Interviewer: The target is a flavin reductase family protein from Chloroflexota: MMGSKERNMPKETIALAKAHRLLTSGPVTLITAAYNQRVGIMPASWVMPISLKPLLVALSVAPSAFTHELIEKSNEFAINIPTGDLARAVKQAGSISSRDVDKFKVLGLHPIAATKISAPLVEECIGHLECTVVDRYTFGDHTLFIAEIQAAQVETGTFEGVWLVEKEEAKVLHHLGGSTYCVPKGRFDV

The starting minibinder is: GPEYHSDGYDGKITDAAVELVEANIAKIKSPKLRAKALEKLRKAKTRKELIKVLLLAVDIADEEAQ

Co-folded model of the target and the binder:
């Protein structure tokens, strides 16, 4: 697995039963896709779990995006969960196109190999969902990709059925709008 | 600006794009080349010009690393 030994942030595969909980809290994500040796990365907030059996997610992407083209051609993408320390990289990822530049290089991010798909994962993110497209629909000016989660990984110590958001290393990033972001303060049970 | 750019394209220069170019210029070790790149950044009026400065900065930093 290329890149995993260099990152100093061990990943572990988790059972799919709770994989949707990487997304339940509604964090902003980095979507990665690859086709024919070309790679795309883009921020996305319009991503959600939609079914547990089969295990499905939906991702909404504008057709003009380079990453959309890569998903269309590969039928694969990864969902990468950033933490608050990546807020600048997430904002900057949305300001340029992967069509023009290698976003991993210019953002200082490192690709690592996925386990079930060809798209790379973003090493600096704490969670990953490896997805294969099963259907797509056009609604207005976006394509809604419906995809099955094939594998899930988390950074060791950040997730136990939910994100352990009291830990700095598990403070998942939320996009509030424009240039405004937040992270969860903590969690509690009721 | 649009809140959810999948690849951040609208033909205009944004603060986030300028900050990204500045961060890559900062990786240039030569003060002379860094100052030259900053001057080119200040003069960039279009997204295409901005991307050219970004690629120049990356190329310079790569050459310095070899």
């Amino acid at each position: 697995m290329m890149g995993s030994k260099e990152r100093n942030m061990p990943k572990e595969t988790i059972a799919l039963a709770k994989a949707h909980r990487l997304l339940t809290s509604g964090p902003v994500t980095l979507i990665t896709a690859a086709y024919n040796q070309r790679v795309g990365i883009m921020p996305a907030s319009w991503v959600m779990p939609i079914s547990l059996k089969p295990l499905l997610v939906a991702l909404s992407v504008a057709p003009s995006a380079f990453t959309h083209e890569l998903i269309e051609k590969s039928n694969e993408f990864a969902i990468n969960i950033p933490t608050g320390d990546l807020a600048r990289a997430v904002k900057q990822a949305g300001s340029i196109s992967s069509r023009d530049v290698d976003k991993f290089k210019v953002l200082g991010l490192h690709p690592i190999a996925a386990t079930k798909i060809s798209a790379p994962l973003v090493e600096e993110c704490i969670g990953h969902l490896e997805c294969t497209v099963v259907d797509r629909y056009t609604f207005g000016d976006h394509t809604l990709f419906i995809a099955e989660i094939q594998a899930a990984q988390v950074e060791t110590g950040t997730f136990e059925g939910v994100w352990l958001v009291e830990k700095e290393e598990a403070k998942v990033l939320h996009h509030l709008g424009g240039s405004t972001y937040c992270v969860p303060k903590g969690r509690f049970d009721v | 600006g649009p809140e959810y750019h999948s690849d951040g394209y609208d033909g205009k220069i944004t603060d986030a794009a300028v900050e990204l170019v500045e961060a890559n210029i900062a990786k240039i070790k030569s003060p002379k080349l860094r100052a030259k790149a900053l001057e080119k950044l200040r003069k960039a009026k279009t997204r295409k010009e901005l991307i050219k400065v970004l690629l120049l900065a990356v190329d310079i930093a790569d050459e310095e690393a070899q």

Designer: All structures and outcomes here are computed predictions, so real binding may differ.

Interviewer: Binder residues I51 and L54, in helix 3, rest against the target's V101 and V106, respectively. Is I51L with L54G favourable for binding?

Designer: No, it is predicted to be very unfavourable, and the mutant cannot be placed reliably on the target. Glycine removes a hydrophobic side chain and tends to loosen helices, making L54G the likelier cause, though I51L may contribute.

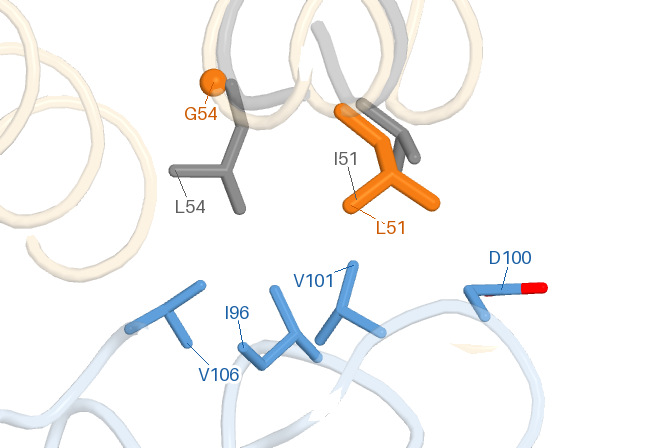
I51L and L54G overlaid on the earlier pose near target I96, D100, V101 and V106, with old side chains gray, new ones orange and target residues blue. Each close-up shows one of several predicted models, with close polar atoms joined by dashes; the text goes by what most predictions agree on, which may be fewer bonds.

Interviewer: The binder's loop residue H5 grazes target P43, while N24 in helix 1 touches target V106 and hydrogen-bonds to its backbone. How would H5V with N24F change the interaction?

Designer: It would be expected to weaken it, leaving no trustworthy binding position. Phenylalanine cannot make asparagine's hydrogen bond, which may explain the loss, but the substitutions cannot be separated.

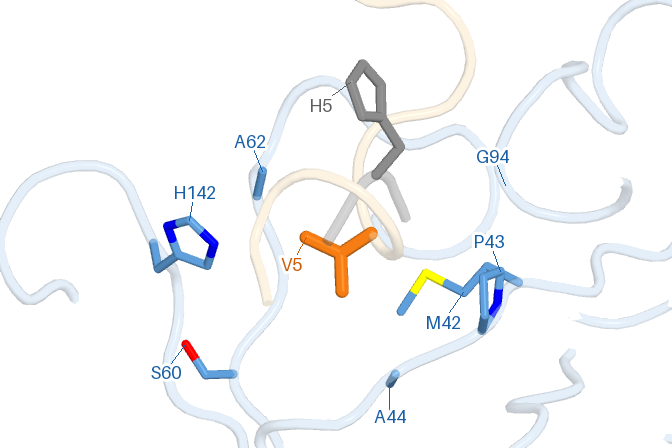
H5V near target M42, P43, A44 and H142.

Interviewer: Binder G8 shares a backbone hydrogen bond with target G94, and binder I51 meets target V101. Evaluate the effect of G8Y with I51T on affinity.

Designer: Predicted affinity decreases, and the mutant's placement is uncertain. Threonine offers less hydrophobic surface, and tyrosine might crowd the loop; either could be responsible.

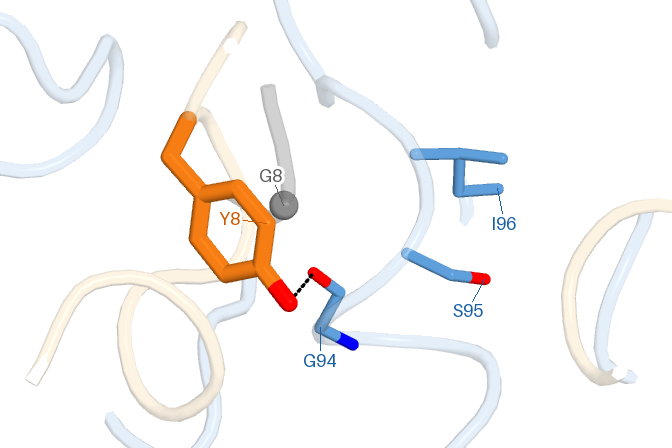
G8Y beside target G94, S95 and I96.

Interviewer: The binder's E19 in helix 1 and R47 in helix 3 form salt bridges with target R88 and D100, respectively. Is E19N with R47M favourable?

Designer: No, the prediction is strongly unfavourable, with no dependable complex. Both substitutions remove a charge that complements the target, but whether that accounts for so large a drop is unclear.

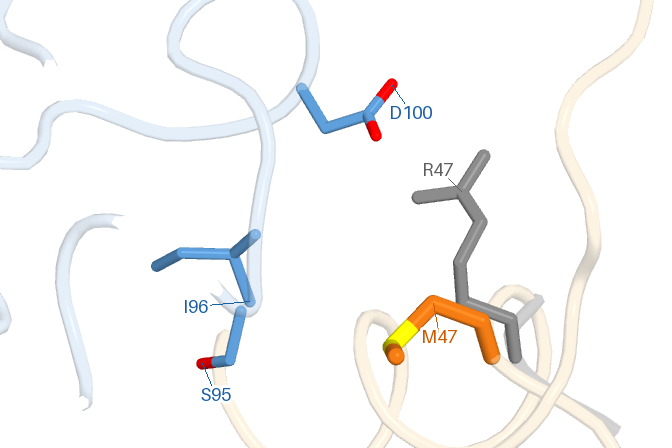
R47M overlaid on the earlier pose near target S95, I96 and D100.

Interviewer: Binder T14, in a loop, brushes target S95, while binder R47 pairs with target D100. What would T14R with R47W do to the interaction?

Designer: It is predicted to weaken it. The new contacts are too uncertain to read, though added bulk or the missing charge pair could be to blame.

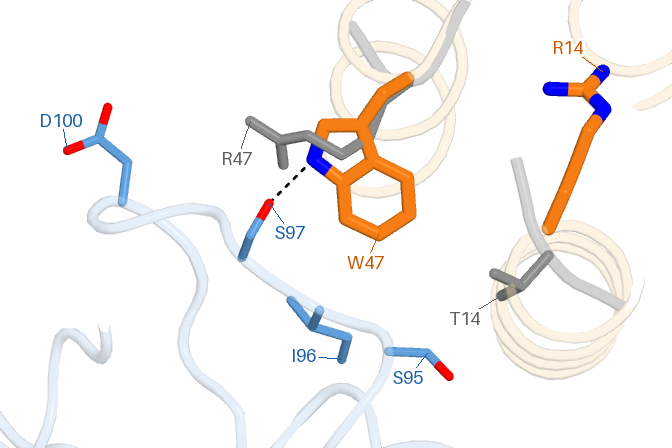
R47W and T14R near target S95, I96, S97 and D100.

Interviewer: Binder G8 bonds to the backbone of target G94, and binder E19 pairs with target R88. How do G8M and E19W together affect affinity?

Designer: There is no discernible effect on predicted affinity, so the baseline stays. M8 only skims target G94, and W19 lies against target R88. Binder D7 gains contact with target F66, while binder I51 loses target V101. Tryptophan lying along arginine may partly make up for the salt bridge.

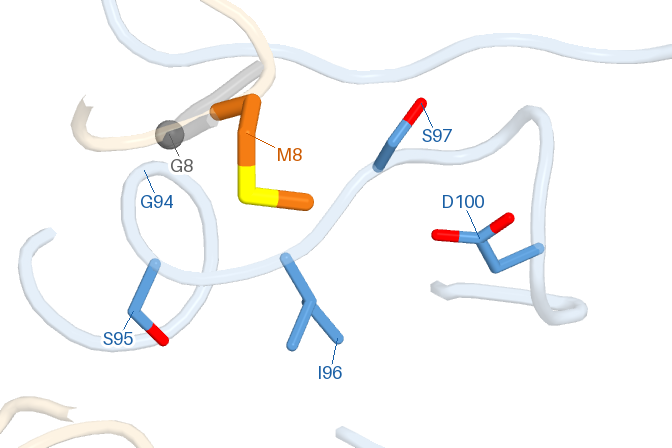
G8M near target G94, S95, I96 and S97.

Interviewer: Is E19S alone favourable, given that it removes the salt bridge to target R88?

Designer: It is neutral in the prediction and is not kept. S19 hydrogen-bonds to target R88 and Q92, suggesting that a small polar residue can stand in for the charge here.

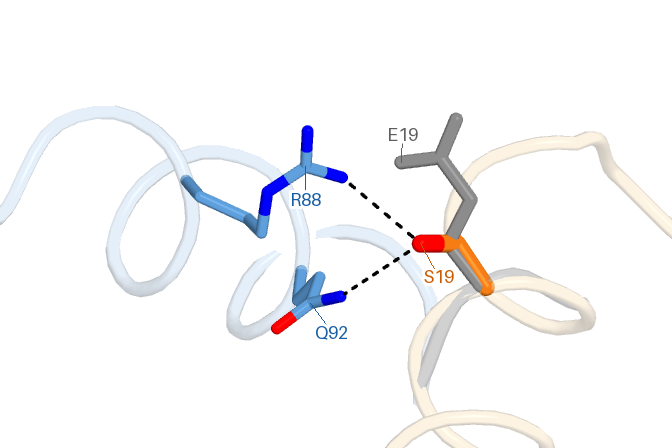
E19S with target R88 and Q92.

Interviewer: Binder L20, in helix 1, nestles among target Q92, I96, V106 and L107. How would L20F change the interaction?

Designer: It would be expected to weaken it, and no convincing bound arrangement emerges. Phenylalanine is also hydrophobic, so the likely problem is shape: a rigid ring may not fit where leucine does.

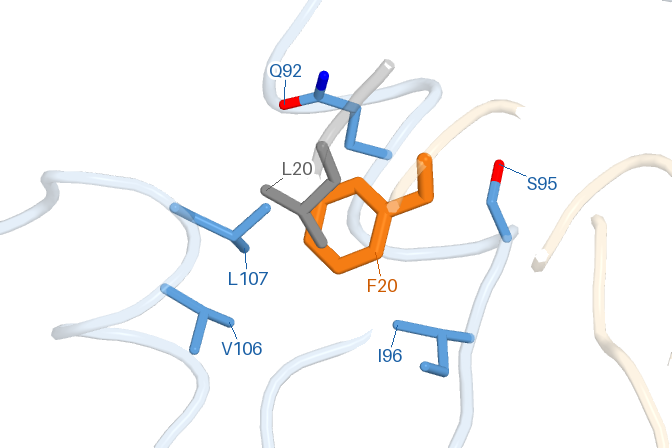
L20F among target Q92, I96, V106 and L107.

Interviewer: The binder's loop residue D7 touches target A65 and S97, hydrogen-bonds to the backbone of F66 and T67, and forms a salt bridge with K103. Evaluate D7F.

Designer: Predicted affinity falls sharply, and the mutant has no well-defined position. Phenylalanine can neither accept those hydrogen bonds nor pair with lysine, so it probably removes a polar anchor.

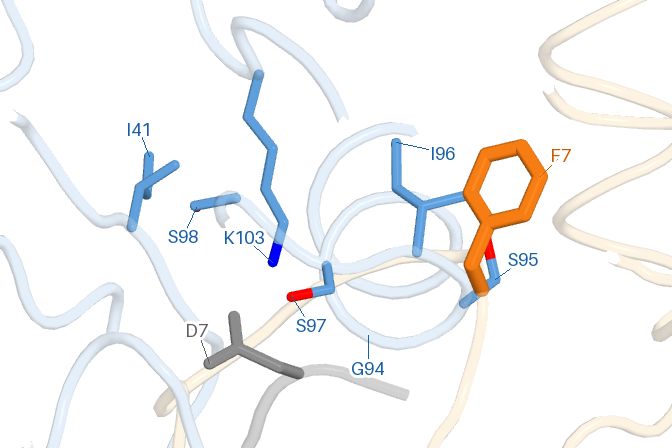
D7F overlaid on the earlier pose near target I41, G94, S97 and K103.

Interviewer: Binder H5 lightly touches target P43, as K27 in helix 1 does target K105. Is H5M with K27A favourable?

Designer: Yes, it is predicted to be favourable, and this mutant becomes the baseline. M5 grazes target P43 and H142, while A27 makes no lasting contact. Such light contacts do not explain the gain. Methionine may suit the surface, or alanine may steady the helix.

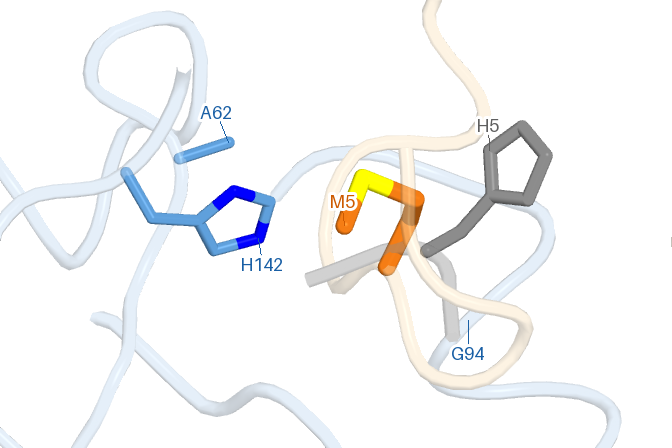
H5M near target A62, G94 and H142.

Interviewer: Binder A61, in helix 3, has no consistent contact with the target. How would A61V change the interaction?

Designer: By the prediction, it likely wouldn't, and alanine stays. V61 also remains off the target, which probably explains the indifference, although the backbone bond between binder G8 and target G94 disappears.

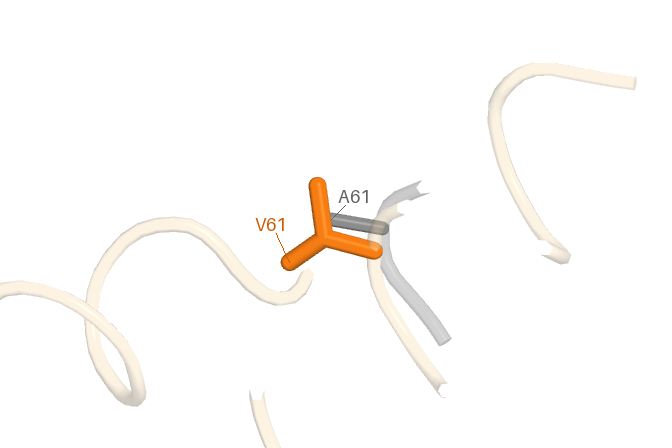
A61V, with no target residue close enough to draw.

Interviewer: The binder's loop residue S6 skims target M42, P43, A93 and G94. What is the effect of S6G on affinity?

Designer: Computed affinity is about the same, so the baseline holds. G6 keeps those faint contacts, and binder D7 adds a hydrogen bond to target T67. The serine side chain seems to contribute little here.

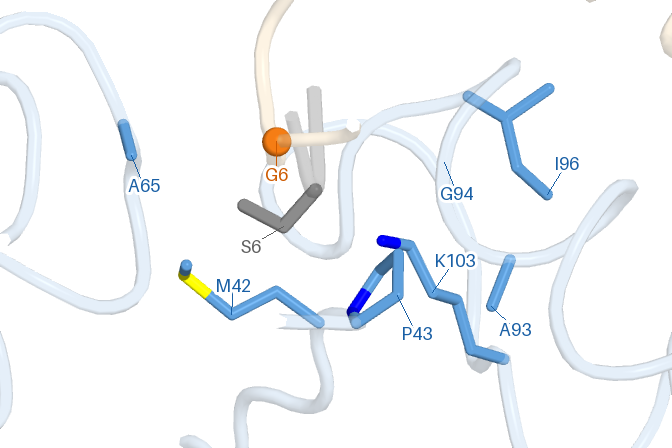
S6G near target M42, P43, A93 and G94.

Interviewer: In the baseline, the binder's loop residue Y4 leans on target H175, and S6 has those same faint contacts. Is Y4P with S6G favourable?

Designer: It is predicted to be neither favourable nor harmful, and is not adopted. P4 loses steady contact, while G6 forms a backbone hydrogen bond with target P43. That bond may offset the loss of the ring.

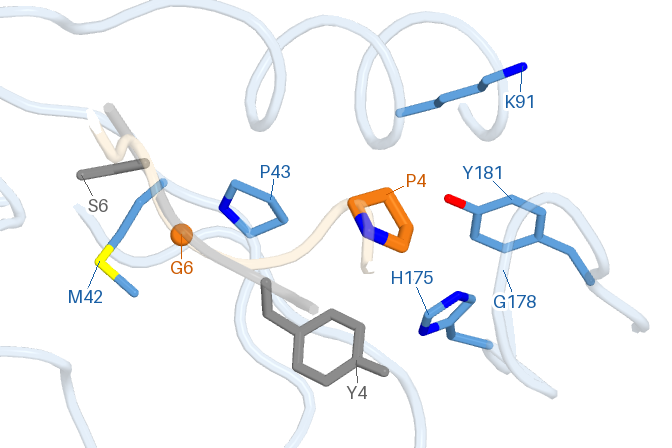
Y4P and S6G near target M42, P43, H175 and Y181, with the old binder overlaid on the new pose.

Interviewer: In helix 1, binder E19 pairs with target R88, while binder A23 makes no stable contact. How would E19S with A23D change the interaction?

Designer: It is predicted to strengthen it, and both substitutions join the baseline. D23 takes over the salt bridge to target R88, and both S19 and D23 hydrogen-bond to target Q92, though binder L20 loses target L107. Since E19S alone is neutral in the starting design, the gain probably comes from aspartate one helical turn along, alone or in partnership with serine.

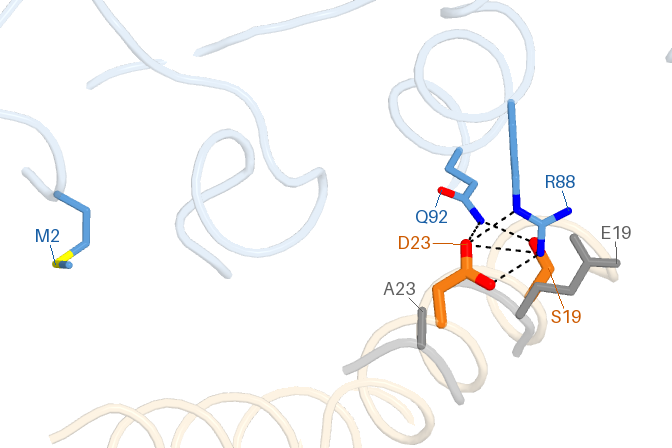
E19S and A23D with target M2, R88 and Q92.

Interviewer: Binder S6 now brushes target M42, P43, A65 and G94, and Y9 in the same loop rests on target S64. Evaluate S6G with Y9D.

Designer: Modelled affinity shows no clear change, so neither is kept. D9 only grazes target S97, G6 stays in light contact, and binder D7 gains a hydrogen bond to target T67. Small gains and losses may cancel.

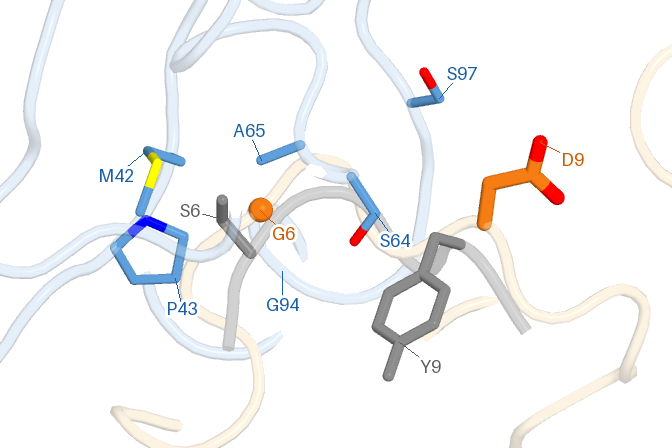
S6G and Y9D near target P43, S64, A65 and S97.

Interviewer: Is Y9E favourable, replacing the tyrosine that lies against target S64?

Designer: Yes, the prediction is favourable, and it is carried forward. E9 contacts target S64 and A65, and the binder shifts. Its Y4 gains target H142 and its M5 settles against target V28 and P43, while its R47 loses the salt bridge to target D100. Glutamate's longer reach may hold a contact that aspartate misses, though the benefit could come from the wider shift.

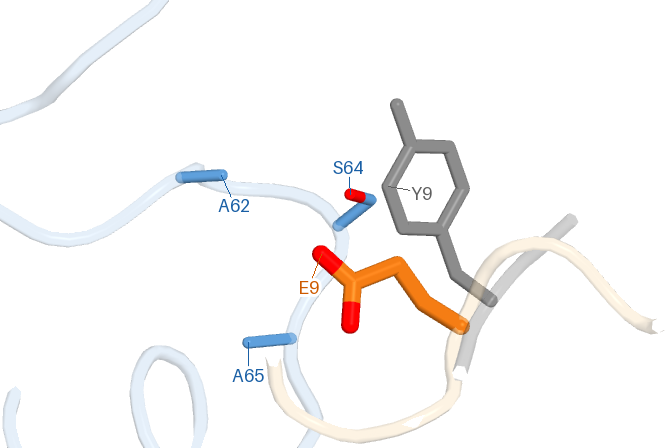
Y9E beside target A62, S64 and A65.

Interviewer: Which design is best overall?

Designer: The one carrying H5M, Y9E, E19S, A23D and K27A, which has a confidently modelled interface and is predicted to be far better than the start: GPEYMSDGEDGKITDAAVSLVEDNIAAIKSPKLRAKALEKLRKAKTRKELIKVLLLAVDIADEEAQ

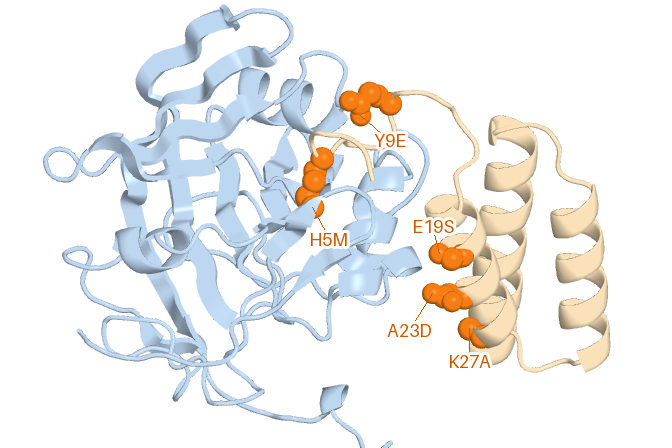
The final complex, with the target pale blue, the binder pale orange and side chains that differ from the start as orange spheres.

Interviewer: What does this target want from a binder?

Designer: In the binder's loop, the predictions favour aspartate at 7, engaging target K103 and the backbone of F66 and T67. Around it, they favour glutamate at 9 by target S64 and A65, and a design with flexible, hydrophobic methionine at 5 against target V28, P43, A44, H175 and Y181.

In helix 1, they favour leucine at 20 against target I96 and V106, with small polar S19 and acidic D23 addressing target Q92 and R88. The best design also keeps N24 bonded to the target backbone. In helix 3, it retains aliphatic I51, L54, L55 and V58 along target I96, V101, V106 and K105, with D62 paired to that lysine.

The predictions argue against phenylalanine at binder positions 7 and 20. Substitutions at 24, 47, 51 and 54 also look risky, though that evidence comes only from paired changes. Positions 6, 19 and 61 appear more forgiving.